Researcher: The target is a PaaI family thioesterase from Algiphilus, and the binder is an 81-residue minibinder.

Target sequence: MSQTSKGLERLRRERDYQGMLDVIPYTAHLGIAAETGADGPIYTLPPRDNHIGNKRLPAIHGGAVAALMEAAALVTVLVDEAQDRFPKPIDFSLDYLRSARLEPLHAACQVLRQGRRIAAVRVDCWQGEDRDKLTATGRVHLLLSMEEASST

Starting binder: GLIVIIDIDIGVDDDGVRVRVRIRYIYYDVDDEDEDEARIFVRLRRPDGSVSYDVVIVEDEDEVVLEIIDIRILILSPYFN

In silico complex, binder last:
């Protein structure tokens, strides 16, 4: 099969969330990183100059927040749900609850449902130590592999 | 081809400004398989009930996420204190 498919298989086998992020073109542009926490991967968008939406109230702009959330959902499903190809987003609903200060922004995912063709993922974002004080929250629906998984 | 529909609903409740965004992605095939163009439709609902529409054409589907980021910056900046 293609070189890309073999690369994704290795990344999934090694549970390499950072490697999987690096396959997505815009994550390198935004500097999104992944670290494994006690309850799974935590994704972080660093406070970079090109992420600033309002320089007077230094804040990360909402587009970068949404990009972090979408990347987190894609990579979580790719690694945790053993997908052979990148899922395609089909619906992304989110609420901006607080302005994102110019500090690291964290995201974590919960796979709400994993069907044969559609995954539903909740993504929550926060800053600092209080995981329950959400900066943003949303839900991503992903269309799973167009070439149905042939395993099993 | 790709059509992206962005709905942005900006409201005000007891806790201040509320922003809700929904993005829908419609993937389609055309007879001309060389078309990698994406169209982004933006609908903005403001607290006073007014609605605005915008359309952005992106020549490469791979650049859609970056364009969506820019659109959100433009629309949301006035509402984040």
């Amino acid at each position: 099969m293609s070189q890309t498919s073999k690369g994704l298989e290795r990344l999934r086998r090694e549970r390499d969330y950072q490697g999987m992020l690096d396959v997505i073109p815009y994550t390198a542009h935004l500097g999104i990183a992944a670290e494994t926490g006690a309850d799974g991967p935590i994704y972080t968008l660093p406070p970079r100059d090109n992420h600033i939406g309002n320089k007077r109230l230094p804040a990360i702009h909402g587009g970068a927040v949404a990009a972090l959330m979408e990347a987190a959902a894609l990579v979580t499903v790719l690694v945790d749900e053993a997908q052979d190809r990148f899922p395609k987003p089909i619906d992304f609903s989110l609420d901006y609850l607080r302005s994102a200060r110019l500090e690291p922004l964290h995201a974590a995912c919960q796979v709400l449902r994993q069907g044969r063709r559609i995954a539903a993922v909740r993504v929550d974002c926060w800053q600092g130590e209080d995981r329950d004080k959400l900066t943003a929250t949303g839900r991503v629906h992903l269309l799973l592999s167009m070439e149905e998984a042939s395993s099993t | 081809g790709l059509i992206v529909i962005i709905d942005i609903d900006i409201g005000v409740d007891d806790d201040g400004v509320r922003v809700r965004v929904r993005i829908r992605y419609i993937y389609y095939d055309v007879d001309d398989e060389d078309e990698d163009e994406a169209r982004i439709f933006v609908r903005l609902r403001r607290p006073d009930g007014s609605v605005s529409y915008d359309v952005v054409i992106v020549e490469d589907e791979d650049e859609v996420v970056l364009e969506i980021i820019d659109i959100r910056i433009l629309i949301l900046s006035p509402y984040f204190n």

What does the site look like?

Modeller: The binder's second strand pairs with the target strand running from K88 to Y96. The binder's helix lies against a neighbouring patch that includes target Y26, H61, G63 and A67. All structures and binding effects here are computed predictions, not laboratory measurements. Each trial modifies the baseline, the best design so far, and is compared with it.

Researcher: Would the R72L variant be a stronger or a weaker candidate for binding the target?

Modeller: Far stronger, the prediction suggests. Both side chains at this helix position rest against target G63, and binder F80 gains contact with target S99. Glycine offers no counter-charge, so a compact, nonpolar leucine probably fits there more comfortably than arginine. R72L joins the baseline.

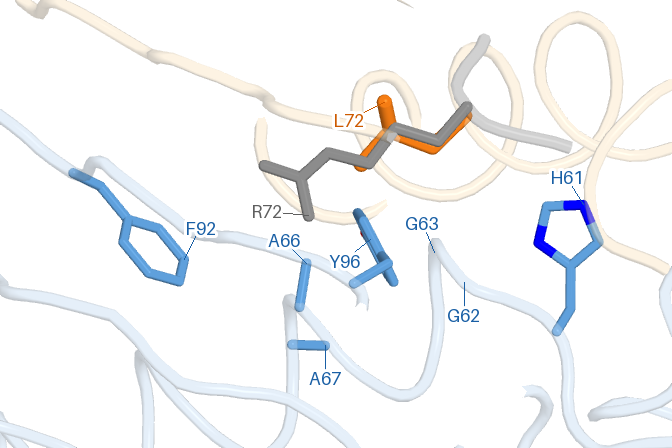
R72L near target H61, G63 and A67, with the old side chain gray, the new one orange and target residues blue. Throughout, dashed lines are the polar contacts of just the one model drawn; some don't hold up in repeat predictions, and the text doesn't count them.

Researcher: Judge the Y25V variant: does binding drop?

Modeller: Yes, predicted binding drops sharply. On the binder strand, tyrosine hydrogen-bonds to target E70 and lies against P89 and I90. Valine keeps the P89 contact and the backbone bond to I90 but loses the rest, suggesting that reach and a polar tip matter. Y25 stays.

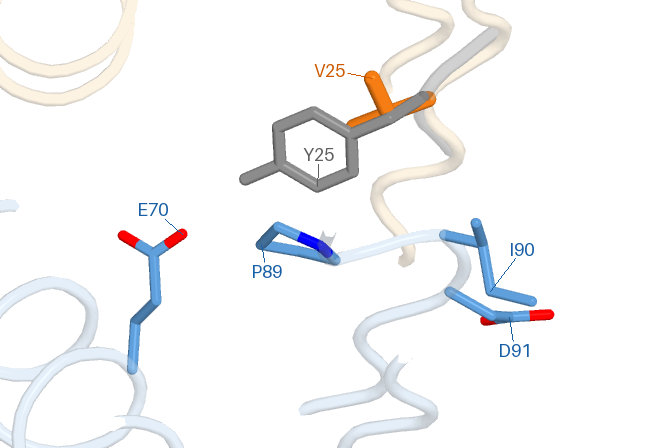
Y25V with target E70, P89, I90 and D91.

Researcher: Should I expect V19S+R20V to leave binding intact, or change it?

Modeller: Expect it to stay about intact. On the binder strand, S19 keeps the backbone bond to target Y96 but loses the packing, and V20 gives up a salt bridge to target D95. The pose also shifts: among other changes, binder R18 meets target L97, while binder R22 loses its salt bridge to target D91. Gains may offset losses, and the baseline stands.

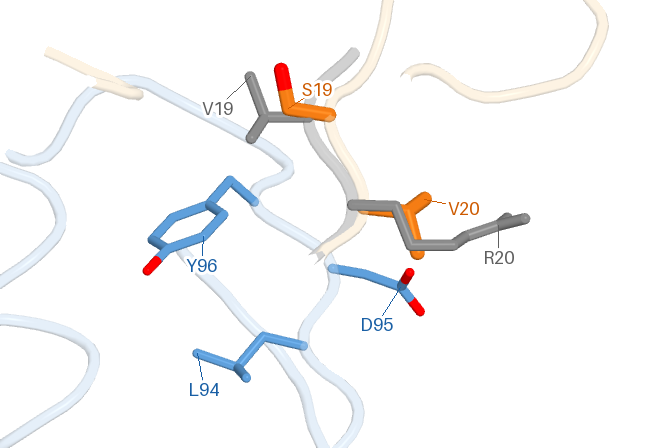
V19S+R20V with target L94, D95 and Y96.

Researcher: Would R22E be preferred over the baseline for engaging the target?

Modeller: No, the baseline is predicted to bind better. This strand arginine forms a salt bridge with target D91, whereas glutamate only contacts target S93. Bringing a negative charge near the aspartate probably adds to the cost. R22 stays.

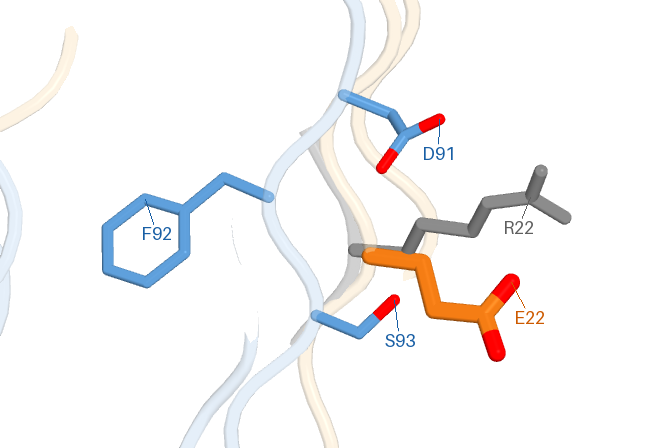
R22E with target D91, F92 and S93.

Researcher: Tell me if I73Y compromises binding.

Modeller: It doesn't; it strengthens predicted binding. This helix position loses a backbone hydrogen bond to target H61, but tyrosine still leans on that histidine and also reaches target L57. The larger ring plausibly covers the loop surface better. I73Y is carried forward.

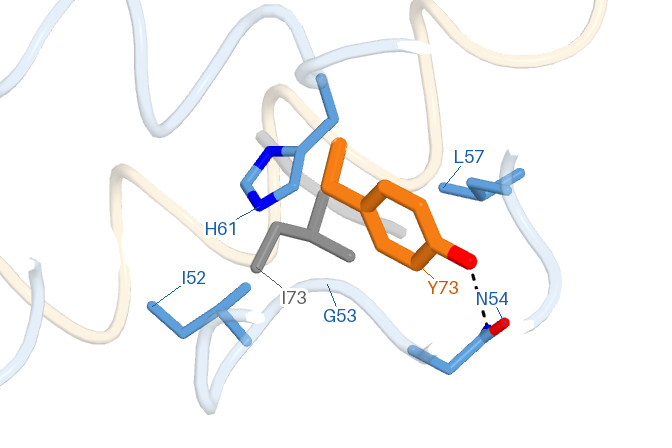
I73Y with target G53, L57 and H61.

Researcher: Comment on whether Y27D favours or disfavours binding.

Modeller: It disfavours binding, as modelled. This strand tyrosine lies against target K88 and hydrogen-bonds to the backbone of P89. Aspartate trades that for a salt bridge with K88, while binder L66 gains contact with target Y26. The charge pair apparently cannot replace the ring and its hydrogen bond, so Y27 stays.

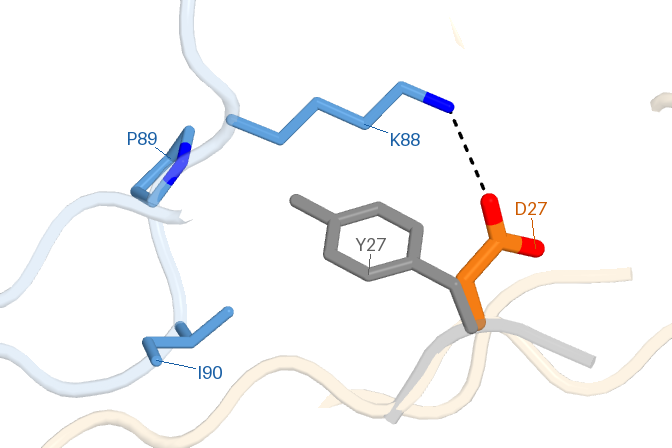
Y27D with target K88, P89 and I90.

Researcher: Would R20K make a stronger or a weaker candidate?

Modeller: Neither; its predicted binding seems equivalent. In this baseline, the strand's R20 touches target D95 without a salt bridge, and lysine only grazes target L94 and D95. The charge is conserved, and there seems little contact to lose. The baseline is unchanged.

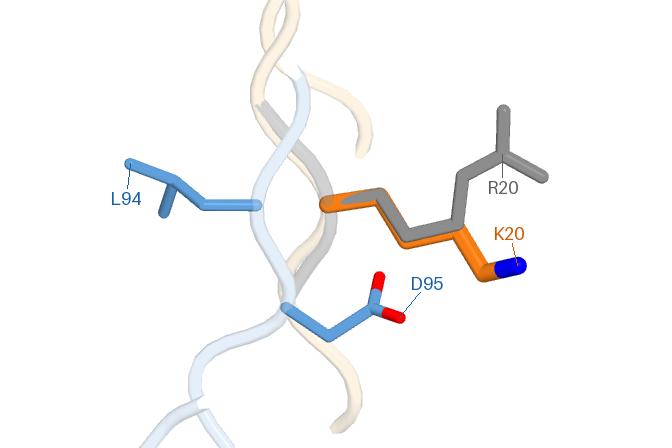
R20K with target L94 and D95.

Researcher: Judge V65Q+F80L: does binding drop?

Modeller: No, computed binding climbs. On the binder helix, Q65 keeps valine's contact with target Y26 and adds a hydrogen bond to target E70. In the binder's tail, L80 keeps phenylalanine's contact with target Y96 but loses S99. An amide donating to a carboxylate is a plausible benefit, but neither substitution is tried alone, so neither can take the credit. Both join the baseline.

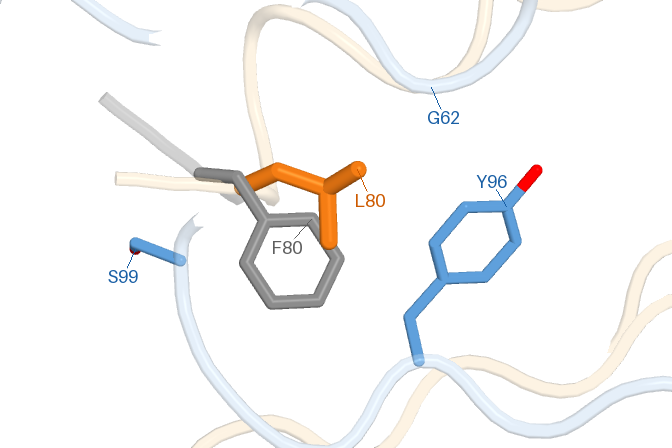
F80L with target G62, Y96 and S99.

Researcher: Should I expect V19K to change binding or leave it intact?

Modeller: Leave it intact, by the prediction. Like valine, lysine makes the backbone bond to target Y96 and rests against it, presumably through its hydrocarbon stem. The binder gains contacts with target Y26, G62 and N54, while its L80 loses Y96. With no net advantage, V19 stays.

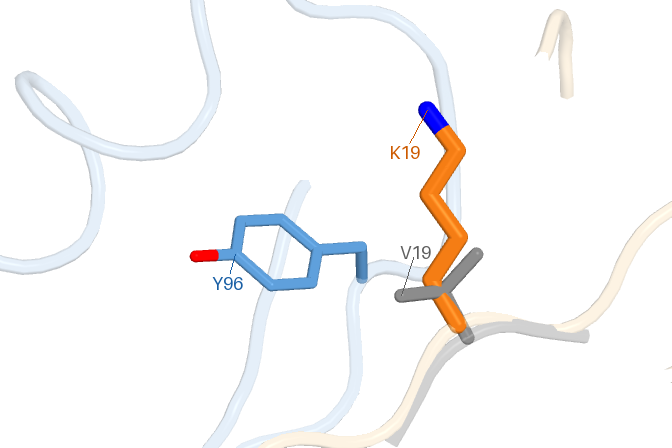
V19K with target Y96.

Researcher: Would the R20I variant be preferred over the baseline?

Modeller: No, the baseline binds better in the prediction and is kept. Arginine and isoleucine both only brush target L94 and D95, so the contacts don't explain the loss.

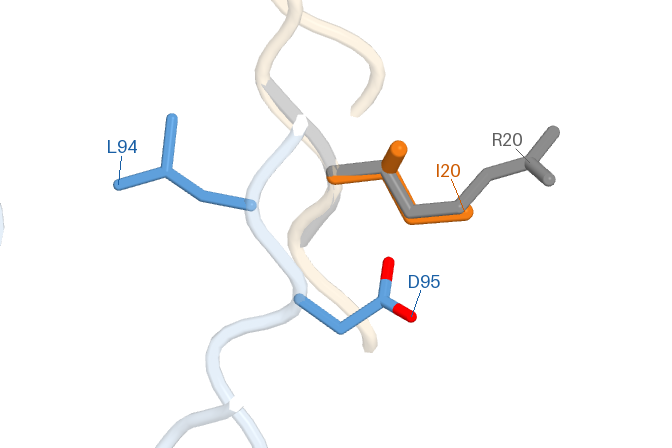
R20I with target L94 and D95.

Researcher: Tell me if V21Y+I69M compromises binding.

Modeller: Yes, predicted binding is severely compromised. On the strand, Y21 keeps valine's backbone bond and packing with target L94 but exchanges Y96 for A66. On the helix, M69 keeps target G63, loses A67 and reaches L30, H61 and A64. Binder Y25 also settles against target E70. The larger or longer side chains may crowd a snug interface, though the blame cannot be assigned to either one. Neither is kept.

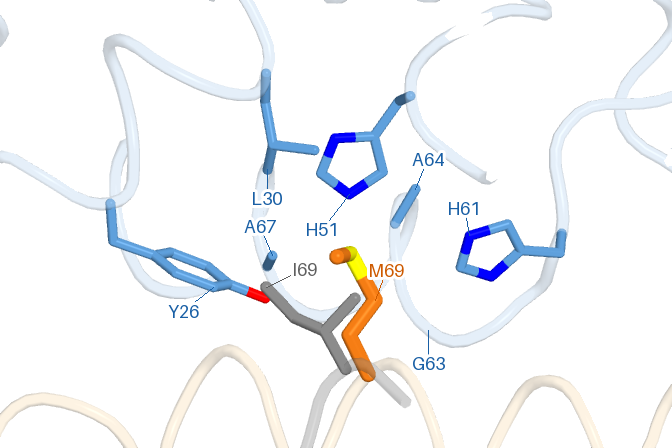
I69M with target L30, H61, G63, A64 and A67.

Researcher: Does Y25V favour or disfavour binding on the present baseline?

Modeller: It disfavours predicted binding. Valine retains the backbone bond to target I90 but loses the hydrogen bond to E70 and the packing against P89 and I90. Binder Y27 picks up contact with I90, apparently too little to compensate. Y25 stays again.

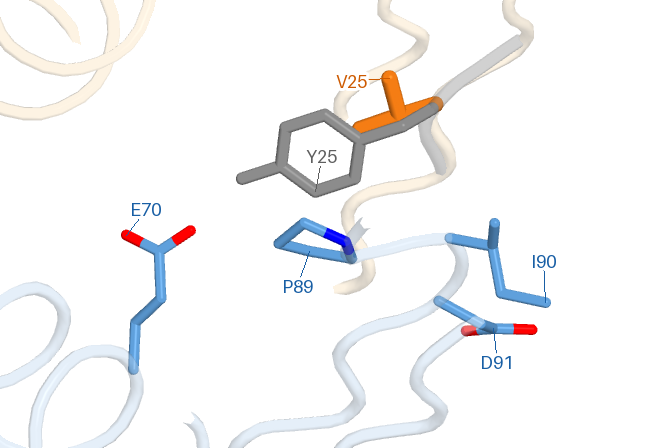
Y25V with target E70, P89, I90 and D91.

Researcher: Would V19I be a stronger or a weaker candidate?

Modeller: Neither; it is modelled as about equivalent. Both branched, nonpolar residues suit a strand, and both contact target Y96 and bond to its backbone. The extra carbon finds no new partner, and V19 remains.

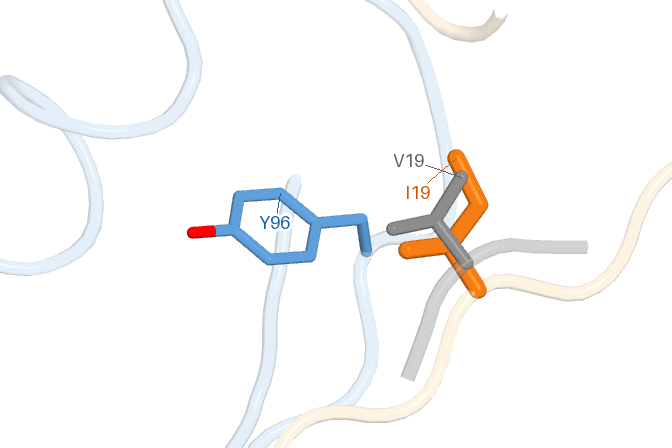
V19I with target Y96.

Researcher: Judge Y27W: does binding drop?

Modeller: No, predicted binding holds steady. Tryptophan preserves the contact with target K88 and the hydrogen bond to the P89 backbone, and adds packing against that proline. Either aromatic hydrogen-bond donor seems to serve. The baseline keeps Y27.

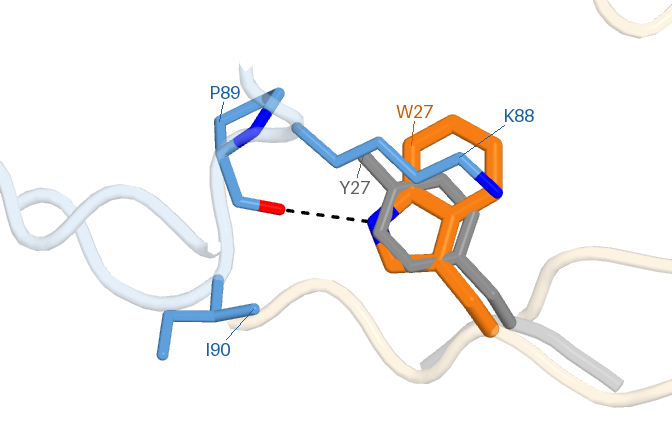
Y27W with target K88, P89 and I90.

Researcher: Should I expect R20S to leave binding intact, or change it?

Modeller: Binding is expected to stay intact. Serine hydrogen-bonds to target D95, which arginine only skims, and binder I69 gains contact with target Y26. The new bond may do little more than replace bonds to water. R20 remains.

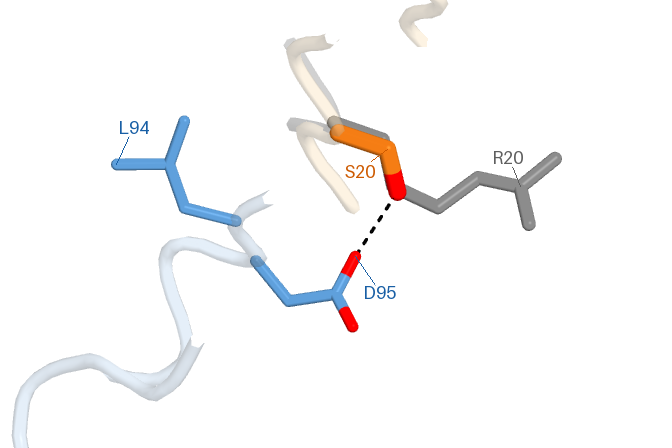
R20S with target L94 and D95.

Researcher: Would L66M be preferred over the baseline?

Modeller: No; neither is predicted to bind better. Leucine and methionine both meet target Y26 from the helix, and binder I69 also touches it in the variant. Either nonpolar side chain seems adequate against that ring, so L66 stays.

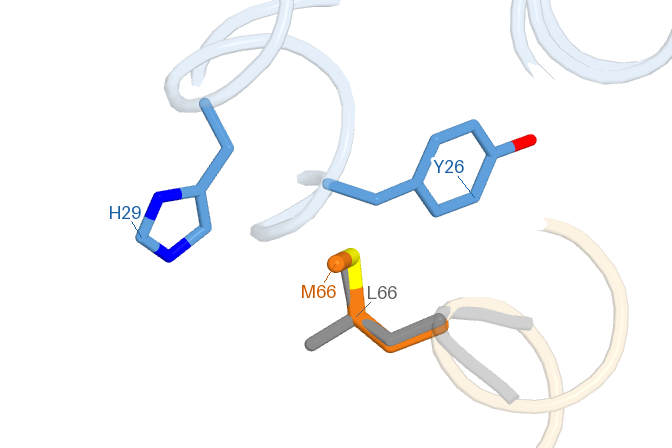
L66M with target Y26 and H29.

Researcher: Tell me if N81F compromises binding.

Modeller: No, modelled binding is intact. The binder's terminal residue leaves target L57, makes a backbone bond with target G62 and lies along Y96 through S99. Binder S77 and L80 gain contacts with target N54, and binder I69 with target Y26, but L80 loses Y96. The tail seems to swap one arrangement for a comparable one, and N81 stays.

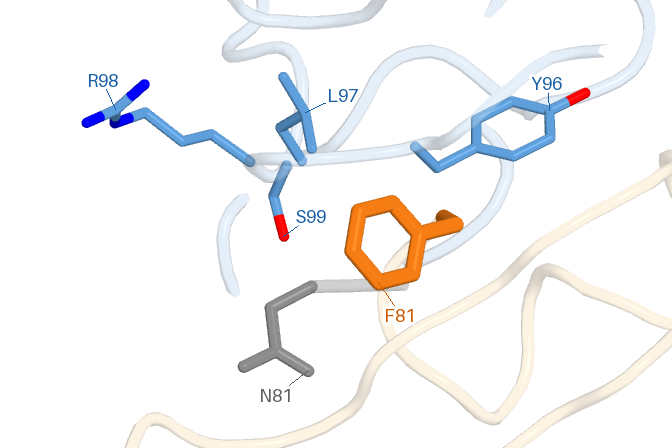
N81F with target Y96, L97, R98 and S99, the old binder overlaid on the new pose.

Researcher: Comment on whether N81Q favours or disfavours binding.

Modeller: It does neither in the prediction. Glutamine trades the contact with target L57 for hydrogen bonds to N54 and, through its backbone, S99. Binder I69 again meets target Y26. Bonds from a chain end may be too exposed or mobile to add much. The baseline stands.

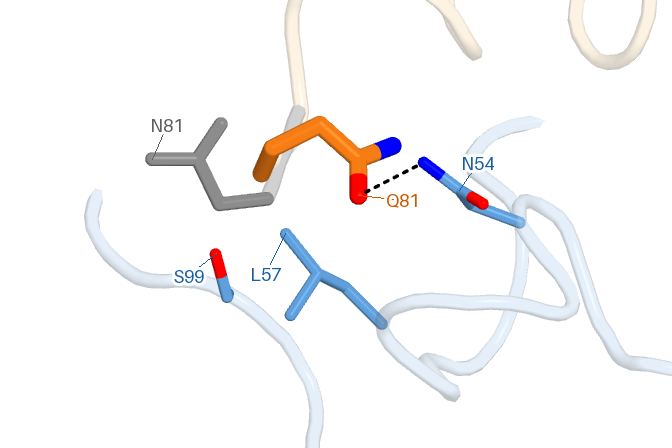
N81Q with target N54, L57 and S99.

Researcher: Which design ranks best overall?

Modeller: The one carrying V65Q+R72L+I73Y+F80L. It ranks far above the start for predicted binding, and its interface is modelled with confidence.

Its sequence: GLIVIIDIDIGVDDDGVRVRVRIRYIYYDVDDEDEDEARIFVRLRRPDGSVSYDVVIVEDEDEVQLEIIDILYLILSPYLN

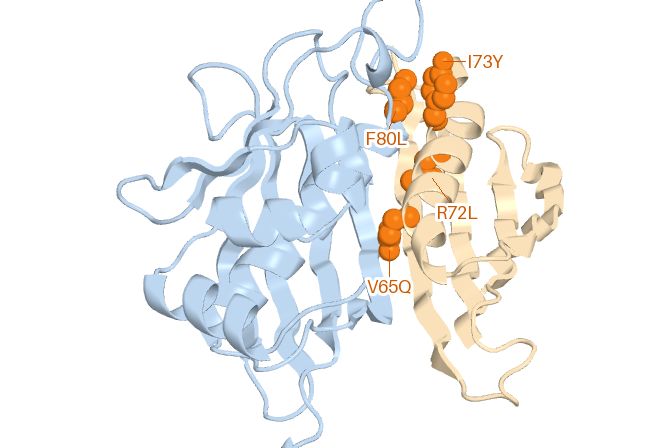
The final complex, with the target pale blue, the binder pale orange and side chains that differ from the start as orange spheres.

Researcher: What does this target want from a binder?

Modeller: The predictions favour a strand whose positions 19, 21, 23 and 25 pair with the backbone of target Y96, L94, F92 and I90. Along it, they favour arginine at 22 for target D91, tyrosine at 25 for target E70, and an aromatic hydrogen-bond donor at 27 for target K88 and P89. Binder V21 and I23 supply nonpolar packing.

On the helix, they favour leucine over arginine at 72, against target G63, and tyrosine at 73, beside target H61 and, in the final pose, G53. Glutamine at 65 and leucine at 80 are favoured as a pair. Binder positions 19, 66 and 81 tolerate the substitutions tried, as does 20 apart from isoleucine.

The predictions argue against acidic residues at 22 or 27, shrinking 25 to valine, and combining tyrosine at 21 with methionine at 69. Extra contacts alone, particularly at the binder's tail, do not reliably improve predicted binding.